# Reading an antibody interface with UPF0102 protein HNR45_000256

The target is the bacterial UPF0102 protein HNR45_000256: MSRHNDLGAEGEALAASYLETQGYCIQARNFRSGKGEIDIIASDGDTIVFVEVKTRSTARFGLPREAVTPFKQNMLRKTAMAYLVQLSKEIPCRFDVVEIQIHANGTYQLNQLKNAF

The starting antibody Fv, numbered sequentially along each chain, is: VH: QVQLVQSGAEVKKPGSSVKVSCKASGYGFPESTFSWVRQAPGQGLEYLGYIVVLIGKTNYNEKFKGRVTITADKSTSTAYMELSSLRSEDTAVYYCARFLSQVVGGKPENVWGQGTMVTVSS VL: DVVMTQSPLSLPVTLGQPASISCRSSQSLQDDDGDNYLNWFQQRPGQSPRRLIYKASNRASGVPDRFSGSGSGTDFTLKISRVEAEDVGVYYCMQLTELPSTFGQGTKLEIK

Predicted complex (target, then binder):
């Protein structure tokens, strides 16, 4: 398993577990439709929340902190629509980004950017 | 306001094991990373390893790999460190240290337990 | 392992005078955002360590403003602007960039 897969999986595990401690219910992870993928789909009360997880490490050149591109936003919206159609009802939704920086001693910094796009 | 209370001093024979507990009060236990650090008499601080409580991930200093096990119990808000195959060189004060991981604009917190003296002698 | 080298190892200071402790790492502690993952701890006689500074320059809650941290990359400094009797103890720097996290040897501050 490559280092990149391990870091991303750790970040997604942290994000999912964090959301659960905040009262969210995890509905799906790594939901795929067509060429799109959503890292986490959760419910926050009556709202469906589509979550993109961005994970960096302090040990090396990390990915820059940057907004989700318009192209990626459109892909995520299309993928989210595929999920919502399966529910057969209209539900309020939003898109969040969870940014995580993991340090060598296992501590992390987590920032949930609600309504990021 | 988190406080860490560690288990009491222990006297152990070479070859045995010790398990030190670290009970946290206050909030934030699942969001914490617990580190274990020891200090031999008259010496500096030496890092043993950590546990990320939220996901159960552990990492250990290679010097102690195979002899150290770190665990956490969310239901009792208690972290544990077990050191096996004790030697006289393991005589030290063992500290737990909590690092609260940062969420949205908060300041990082760090709290240490009072320490647990482990004496290894025949 | 990242080696952390402190100097001086023994620091006698006259009460009310400034003190300065140096910490050098064998590799950079700076991330891509410019943050330096270096902590300073104080250990008073008979007590557990207490964090004074995080990310090289940020004072922890409850730490008097006479303590300050500076530096970046591989070279860091802890300063005490006016030493008080309660400042006696051993000071440690610690890096957070590579496992195992490592400490400097300690600097013992004493009032002469």
């Amino acid at each position: 398993m490559s280092r990149h897969n391990d870091l991303g999986a750790e970040g997604e595990a942290l994000a999912a577990s964090y959301l659960e401690t905040q009262g969210y219910c995890i509905q799906a992870r790594n939901f795929r439709s067509g060429k799109g993928e959503i890292d986490i789909i959760a419910s926050d009360g009556d709202t469906i929340v589509f979550v993109e997880v961005k994970t960096r490490s302090t040990a090396r050149f990390g990915l820059p902190r940057e907004a989700v591109t318009p192209f990626k936003q459109n892909m995520l919206r299309k993928t989210a629509m595929a999920y919502l159609v399966q529910l057969s009802k209209e539900i309020p939704c939003r898109f969040d980004v969870v940014e995580i920086q993991i340090h060598a001693n296992g501590t992390y910094q987590l920032n949930q950017l609600k309504n990021a796009f | 306001q988190v406080q860490l209370v560690q288990s009491g001093a222990e006297v152990k024979k070479p070859g045995s094991s010790v398990k030190v507990s670290c009970k946290a009060s206050g909030y934030g236990f699942p969001e914490s990373t617990f580190s274990w650090v020891r200090q031999a008499p008259g010496q500096g601080l030496e890092y043993l390893g950590y546990i990320v409580v939220l996901i159960g991930k552990t990492n250990y200093n290679e010097k102690f790999k195979g002899r150290v096990t770190i665990t956490a119990d969310k239901s009792t808000s208690t972290a544990y460190m077990e050191l096996s195959s004790l030697r006289s060189e393991d005589t030290a004060v063992y500290y737990c240290a909590r690092f609260l991981s940062q969420v949205v604009g908060g300041k990082p917190e760090n709290v240490w337990g009072q320490g647990t003296m482990v004496t290894v002698s025949s | 392992d990242v080696v952390m080298t402190q100097s001086p190892l023994s620091l006698p200071v006259t009460l009310g005078q400034p003190a300065s402790i140096s910490c050098r790492s064998s590799q950079s502690l700076q991330d891509d955002d410019g943050d330096n993952y270096l902590n300073w701890f104080q250990q008073r006689p008979g007590q557990s360590p207490r964090r004074l500074i995080y990310k090289a320059s940020n004072r922890a809650s409850g730490v008097p403003d006479r303590f300050s941290g500076s530096g970046s990359g591989t070279d860091f400094t802890l300063k005490i602007s006016r030493v008080e009797a309660e400042d006696v103890g051993v000071y440690y720097c610690m890096q957070l960039t590579e496992l195992p996290s490592t400490f400097g040897q300690g600097t013992k501050l004493e009032i002469k």

Nothing here is measured in a lab: every structure is a prediction, and every outcome is computed from the modelled interface.

## CDR-H2 and CDR-L1

VH V52D with VL D32L: good idea or bad idea for binding? Bad idea; predicted binding drops. In the parent, meaning the best design so far, VH Val52 rests against target Gly106 and Tyr108, while VL Asp32 hydrogen-bonds to the backbone of target Gly62. The variant cannot be placed reliably. Burying a charge where valine sat may be costly, but either replacement could be responsible.

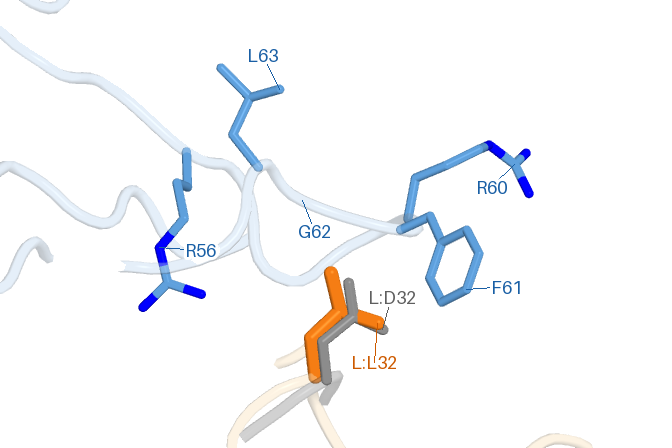
VL D32L overlaid on the parent's pose near target Arg60 and Gly62, with the old side chain gray, the new one orange and target residues blue. Throughout, dashed lines are the polar contacts of just the one model drawn; the description keeps to bonds found in a majority of the models.

Does pairing VH L54I with VH V104I improve the fit? No, modelled binding worsens. The parent's VH Leu54 lies against Ser17 and Tyr18 on the target helix. VH Val104 bonds backbone to backbone with target Leu110 and touches Asn111. Both replacements stay hydrophobic, which suggests that shape matters, though there is no trustworthy pose to inspect.

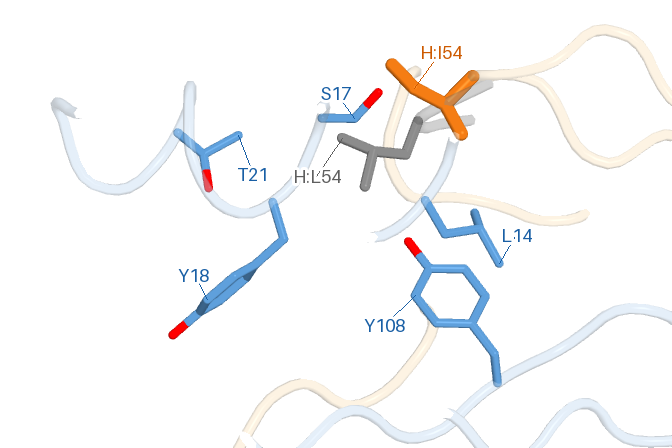
VH L54I beside target Leu14, Ser17 and Tyr18.

## CDR-L3 and the target strand

True or false: VL D32S with VL T97L costs the antibody some binding? False; predicted binding is about the same, and the parent stays. Serine gives up the hydrogen bond to target Gly62. Leucine reaches target Thr58 and Ala59, where threonine only grazed the surface, and VL Leu99 gains contact with target Ala104. The gains and the loss may cancel.

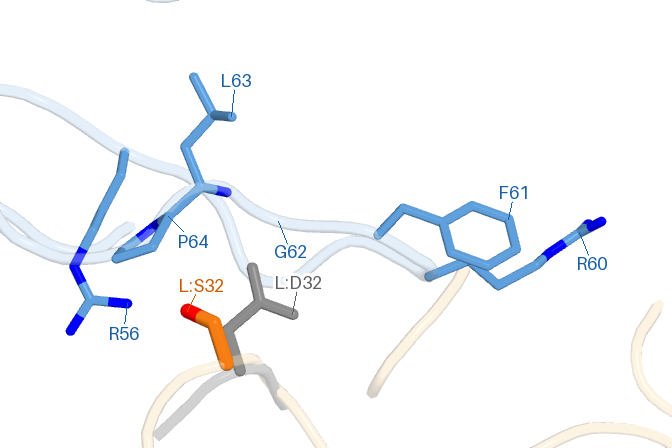
VL D32S near target Arg56, Gly62, Leu63 and Pro64.

Is VH T33I with VH S101N an upgrade? No, it is a large predicted downgrade. In the parent, VH Thr33 and Ser101 hydrogen-bond to the target backbone at Gly106 and Tyr108, respectively. Isoleucine has no hydroxyl, and asparagine holds its polar group farther out. Disrupting those close bonds is a plausible cause, although the variant's pose is uncertain.

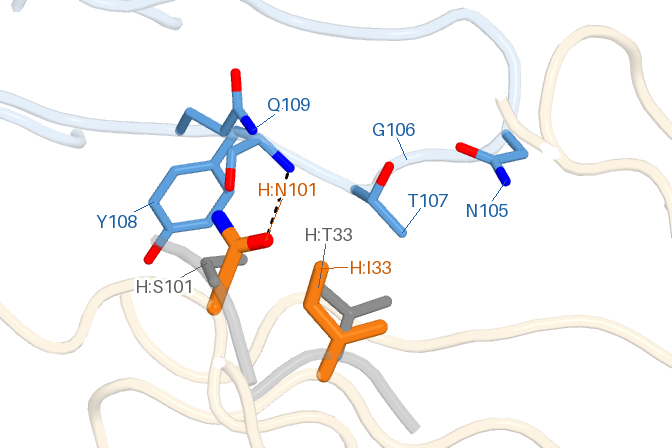
VH T33I and S101N alongside target Gly106, Tyr108 and Gln109.

Is the variant with VH V104L and VL T97F a poorer binder than the parent? No, it is predicted to be far better, and it becomes the parent. VH Leu104 keeps valine's contacts with target Leu110 and Asn111, while VL Phe97 settles against target Thr58. Elsewhere, VL Lys55 gains a hydrogen bond to target Gln109, and VL Leu99 meets target Ala104. The larger side chains may fill the interface better, but their contributions cannot be separated.

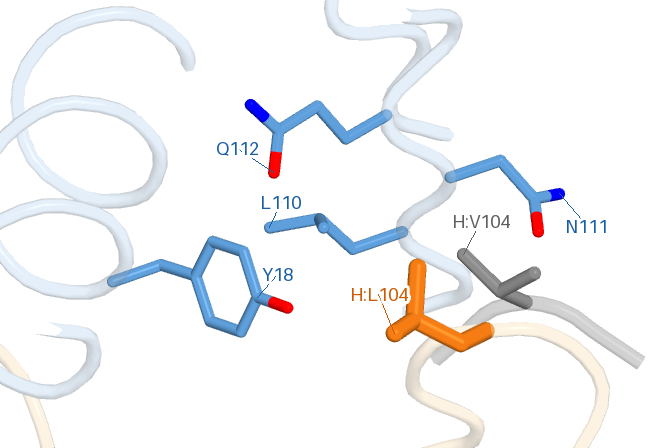
VH V104L among target Tyr18, Leu110 and Asn111.

## The helix face and CDR-L1

Is VH L54Y with VL D32N a good idea or a bad one? A bad one; predicted binding falls sharply. Tyrosine keeps leucine's contacts with target Ser17 and Tyr18, adds Leu14 and hydrogen-bonds to Thr21. VL Asn32, like the aspartate in this parent, only skims the target. The contacts do not explain the loss, a reminder that touching more of the target need not help.

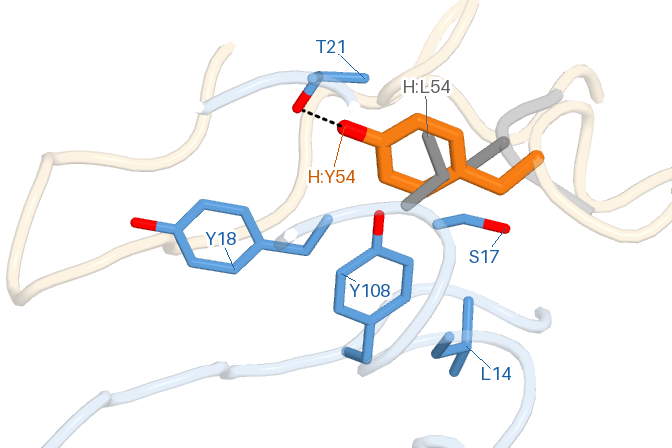
VH L54Y against target Leu14, Ser17, Tyr18 and Thr21.

Do VH I55R and VL D32N improve complementarity? No, computed binding worsens. Arginine retains isoleucine's contacts with target Ala13 and Leu14 and forms a salt bridge with Glu10, but VH Lys57 loses its own bridge to that glutamate. The new charge seems merely to displace an existing partner. VL Asn32 gains a hydrogen bond to target Gly62, while VL Leu96 loses its backbone bond to target Ala104.

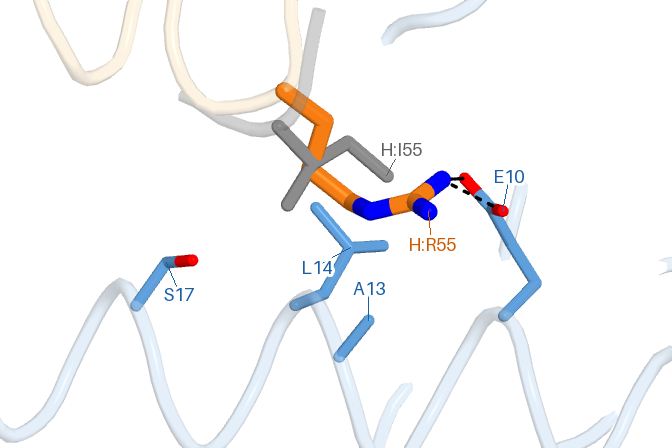
VH I55R near target Glu10, Ala13 and Leu14.

## The CDR3 loops

True or false: VH F99S with VL D32S sacrifices binding? True, predicted binding weakens. VH Phe99 leans on target Thr107, which the much smaller serine scarcely reaches. VL Ser32 gains contact with target Gly62, but hydrogen bonds disappear between VL Asp31 and target Gln101 and between VL Leu96 and target Ala104. Losing the ring is the likelier cause, since VL D32S was tolerated in a different pairing.

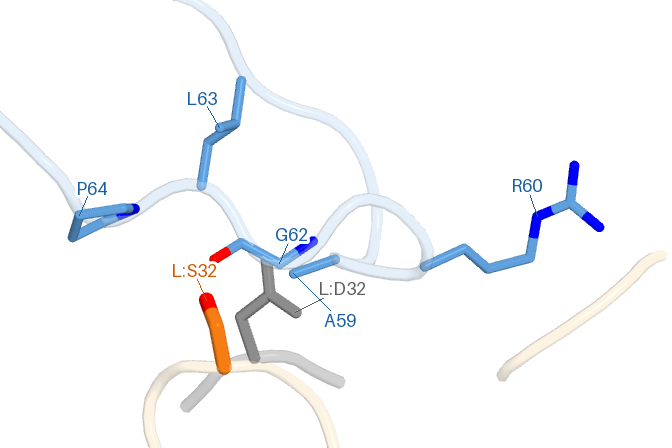
VL D32S beside target Arg60, Gly62 and Pro64.

Is VH L104I with VL L96F an upgrade? No, the prediction is a downgrade. Isoleucine preserves the contacts with target Leu110 and Asn111. VL Phe96 touches target His103 as well as Asn105, but lacks leucine's backbone bond to Ala104, and neighbouring VL Phe97 leaves target Thr58. The added ring may shift CDR-L3, though isoleucine at VH 104 also featured in an earlier setback.

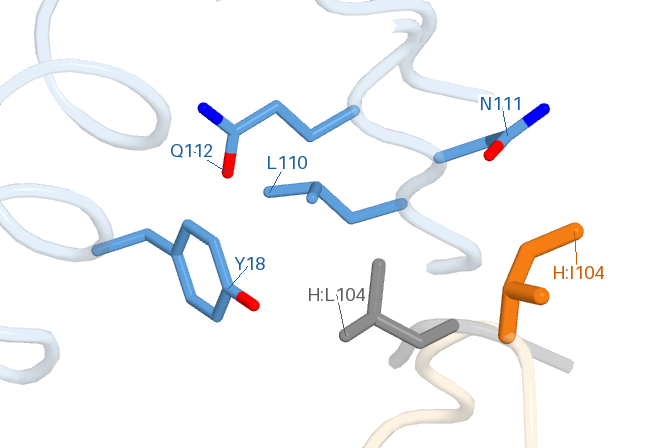
VH L104I near target Tyr18, Leu110 and Asn111.

Do VH S101I and VL F97M make a poorer binder than the parent? Yes, a far poorer one by prediction, with no dependable pose. Isoleucine removes the hydroxyl that bonds to the backbone of target Tyr108, while methionine puts a flexible chain in place of the ring against target Thr58. Either loss could matter.

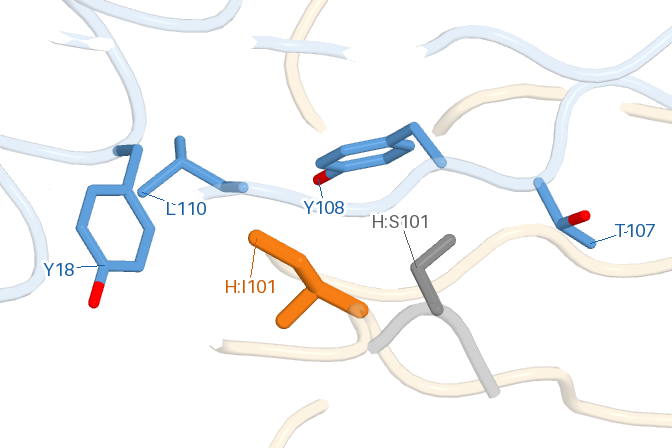
VH S101I among target Tyr18, Thr107 and Tyr108.

## Around the helix and the light-chain loops

VH P30D with VH E31F: good idea or bad? Good idea; predicted affinity rises, and both replacements enter the parent. VH position 30 stays at the fringe of the interface. VH Glu31 only brushed target Tyr108, whereas phenylalanine lies against target Tyr18, and VL Asp31 also picks up target Thr58. Aromatic packing is an appealing explanation, though removing proline could also alter the loop.

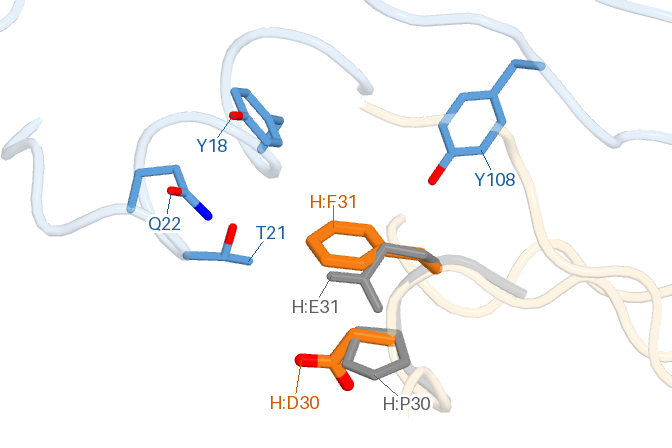
VH P30D and E31F near target Tyr18, Thr21 and Tyr108.

Does VH I55W with VL D32W make the surfaces match better? No, modelled binding becomes much worse. VH Trp55 covers target Ala13 and Leu14, as isoleucine did, and adds Glu10. VL Trp32 reaches target Pro64, where aspartate made only glancing contacts nearby. These large rings may be hard to accommodate, but the contacts show no clear cause.

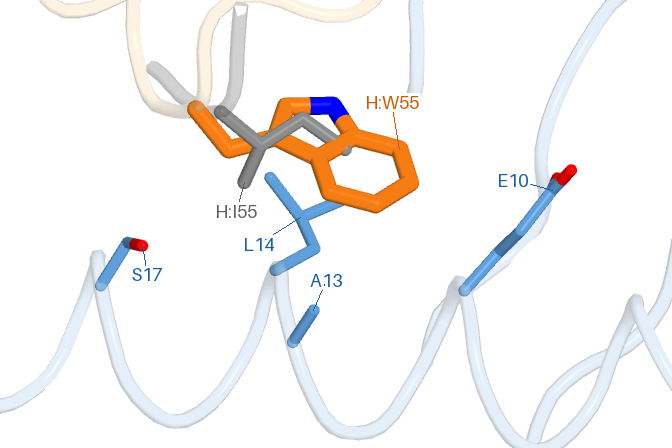
VH I55W beside target Glu10, Ala13 and Leu14.

True or false: VL D31S with VL S101L gives up some binding? False; predicted binding improves, and this variant becomes the parent. Serine keeps aspartate's contact with target Thr58, while VL Leu101 sits against target Asn105, previously almost out of reach. VH Tyr50 gains a hydrogen bond to the backbone of target Ala104. These additions may outweigh the loss of VL Asp33's salt bridge to target Arg65 and of VL Leu99's contact with target Ala104.

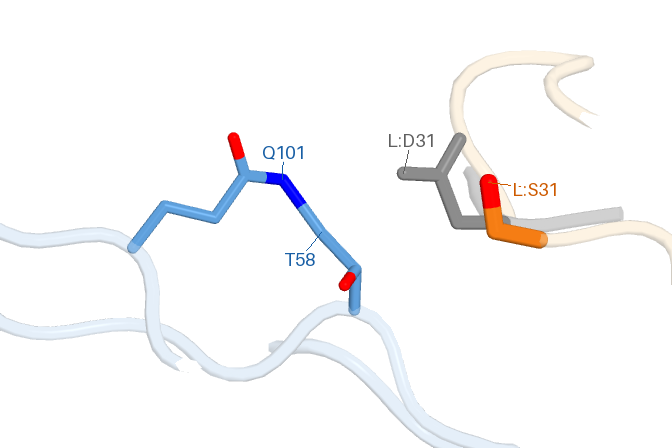
VL D31S with target Thr58 and Gln101.

Is VH F31Q with VH V52N a step up? No, a predicted step down. Glutamine gives up the ring's packing against target Tyr18 and Thr21. Asparagine trades valine's nonpolar contact with target Gly106 for a hydrogen bond to its backbone, and VH Tyr50 loses its bond to target Ala104. New contacts from VH Leu54 to target Tyr108 and from VL Lys55 to target Gln109 apparently do not compensate.

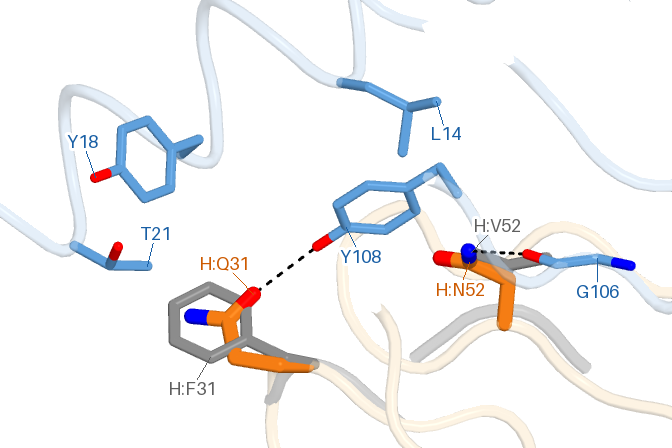
VH F31Q and V52N near target Tyr18, Thr21 and Gly106.

## CDR-H3 and the flanking patches

Is the variant with VH S101E and VH L104I a poorer binder than the parent? Yes, it is expected to be much poorer. Glutamate touches target Thr107 and Tyr108 but lacks serine's hydrogen bond. Isoleucine holds no stable contact where leucine engaged target Tyr18, Leu110 and Asn111. VH Gln102 also loses its backbone bond to target Tyr108 and its contact with Gln109. Despite extra packing by VH Thr33 and Val52, CDR-H3 appears to loosen from the strand.

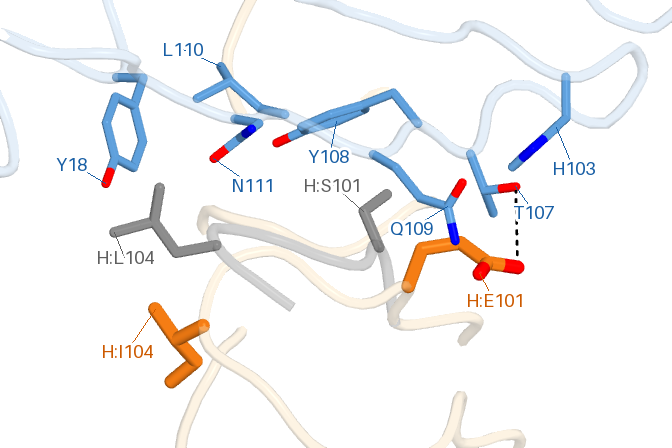
VH S101E and L104I along target Tyr108, Gln109, Leu110 and Asn111.

What about VH F31V with VL F97L, good idea or bad? Bad; predicted binding drops steeply. In the parent, VH Phe31 covers target Tyr18 and Thr21, and VL Phe97 now lies on target Ala59 and Arg60. Both smaller replacements make only faint contact. Hydrophobic character alone seems insufficient without the reach of the rings.

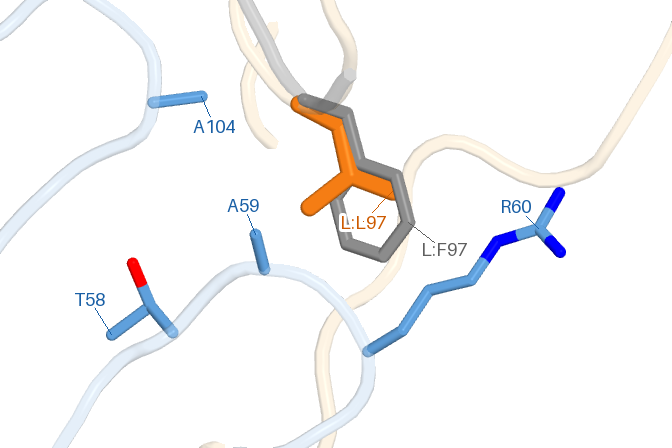
VL F97L near target Thr58, Ala59, Arg60 and Ala104.

Do VH D30E and VH Q102N improve complementarity? No, predicted binding declines. VH Glu30 remains as peripheral as aspartate. VH Asn102 keeps glutamine's backbone bonds to target Tyr108 and Leu110, along with its Gln109 contact. However, VH Leu104 loses its hold on target Leu110 and Asn111, even as VH Val52 gains target Tyr108. The shorter side chain may disturb the loop farther along.

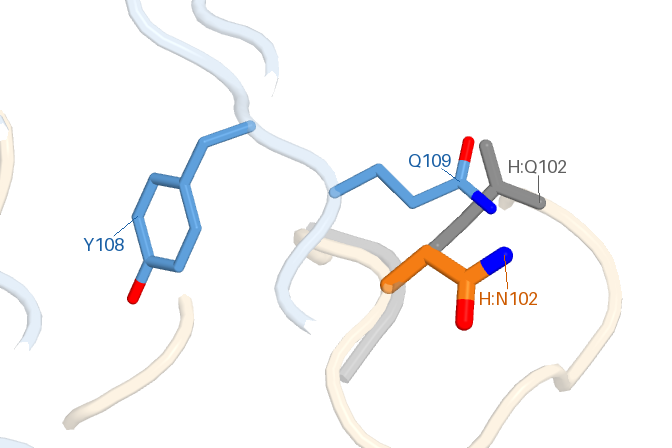
VH Q102N beside target Tyr108 and Gln109.

## The whole interface

The best design of the series carries VH P30D, E31F and V104L with VL D31S, T97F and S101L. Its predicted binding is far better than the start's, and its interface is modelled with confidence.

Its sequence is: VH: QVQLVQSGAEVKKPGSSVKVSCKASGYGFDFSTFSWVRQAPGQGLEYLGYIVVLIGKTNYNEKFKGRVTITADKSTSTAYMELSSLRSEDTAVYYCARFLSQVLGGKPENVWGQGTMVTVSS VL: DVVMTQSPLSLPVTLGQPASISCRSSQSLQSDDGDNYLNWFQQRPGQSPRRLIYKASNRASGVPDRFSGSGSGTDFTLKISRVEAEDVGVYYCMQLFELPLTFGQGTKLEIK

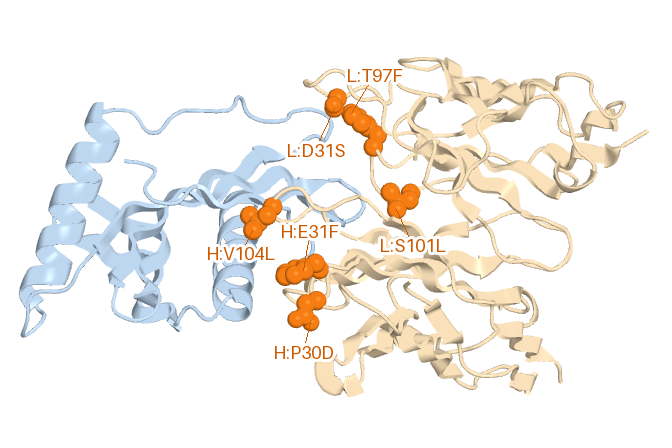
The final complex, with the target pale blue, the binder pale orange and side chains that differ from the start as orange spheres.

What does this target want from a binder? Because replacements come in pairs, single-position preferences remain inferences. The predictions favor a CDR-H3 that pairs with the target strand at Tyr108 and Leu110, through the backbones of VH Gln102 and Leu104. Beside it, they favor small hydroxyl side chains, VH Thr33 and Ser101, that bond to the target backbone, and VH Phe99 against target Thr107.

On the target helix, they favor an aromatic ring at VH 31, medium aliphatic side chains at VH 54 and 55, and VH Lys57 paired with target Glu10. VH Tyr50 and Val52, with VL Leu96 and Leu101, supply largely nonpolar cover for target Asn105 and Gly106. VL Phe97 and Tyr37 meet the target loop from Thr58 to Arg60, while the acidic VL Asp33 and Glu98 pair with target Arg56 and Arg60, respectively.

The predictions disfavor variants that enlarge VH Ser101, put isoleucine at VH 104, make VH 52 polar, add bulk at VH 54 or 55, or remove the contacting phenylalanines. No variant that replaces VL Asp32 comes out ahead. Overall, they favor added hydrophobic contact at lightly engaged positions, provided the pairing with the target strand stays intact.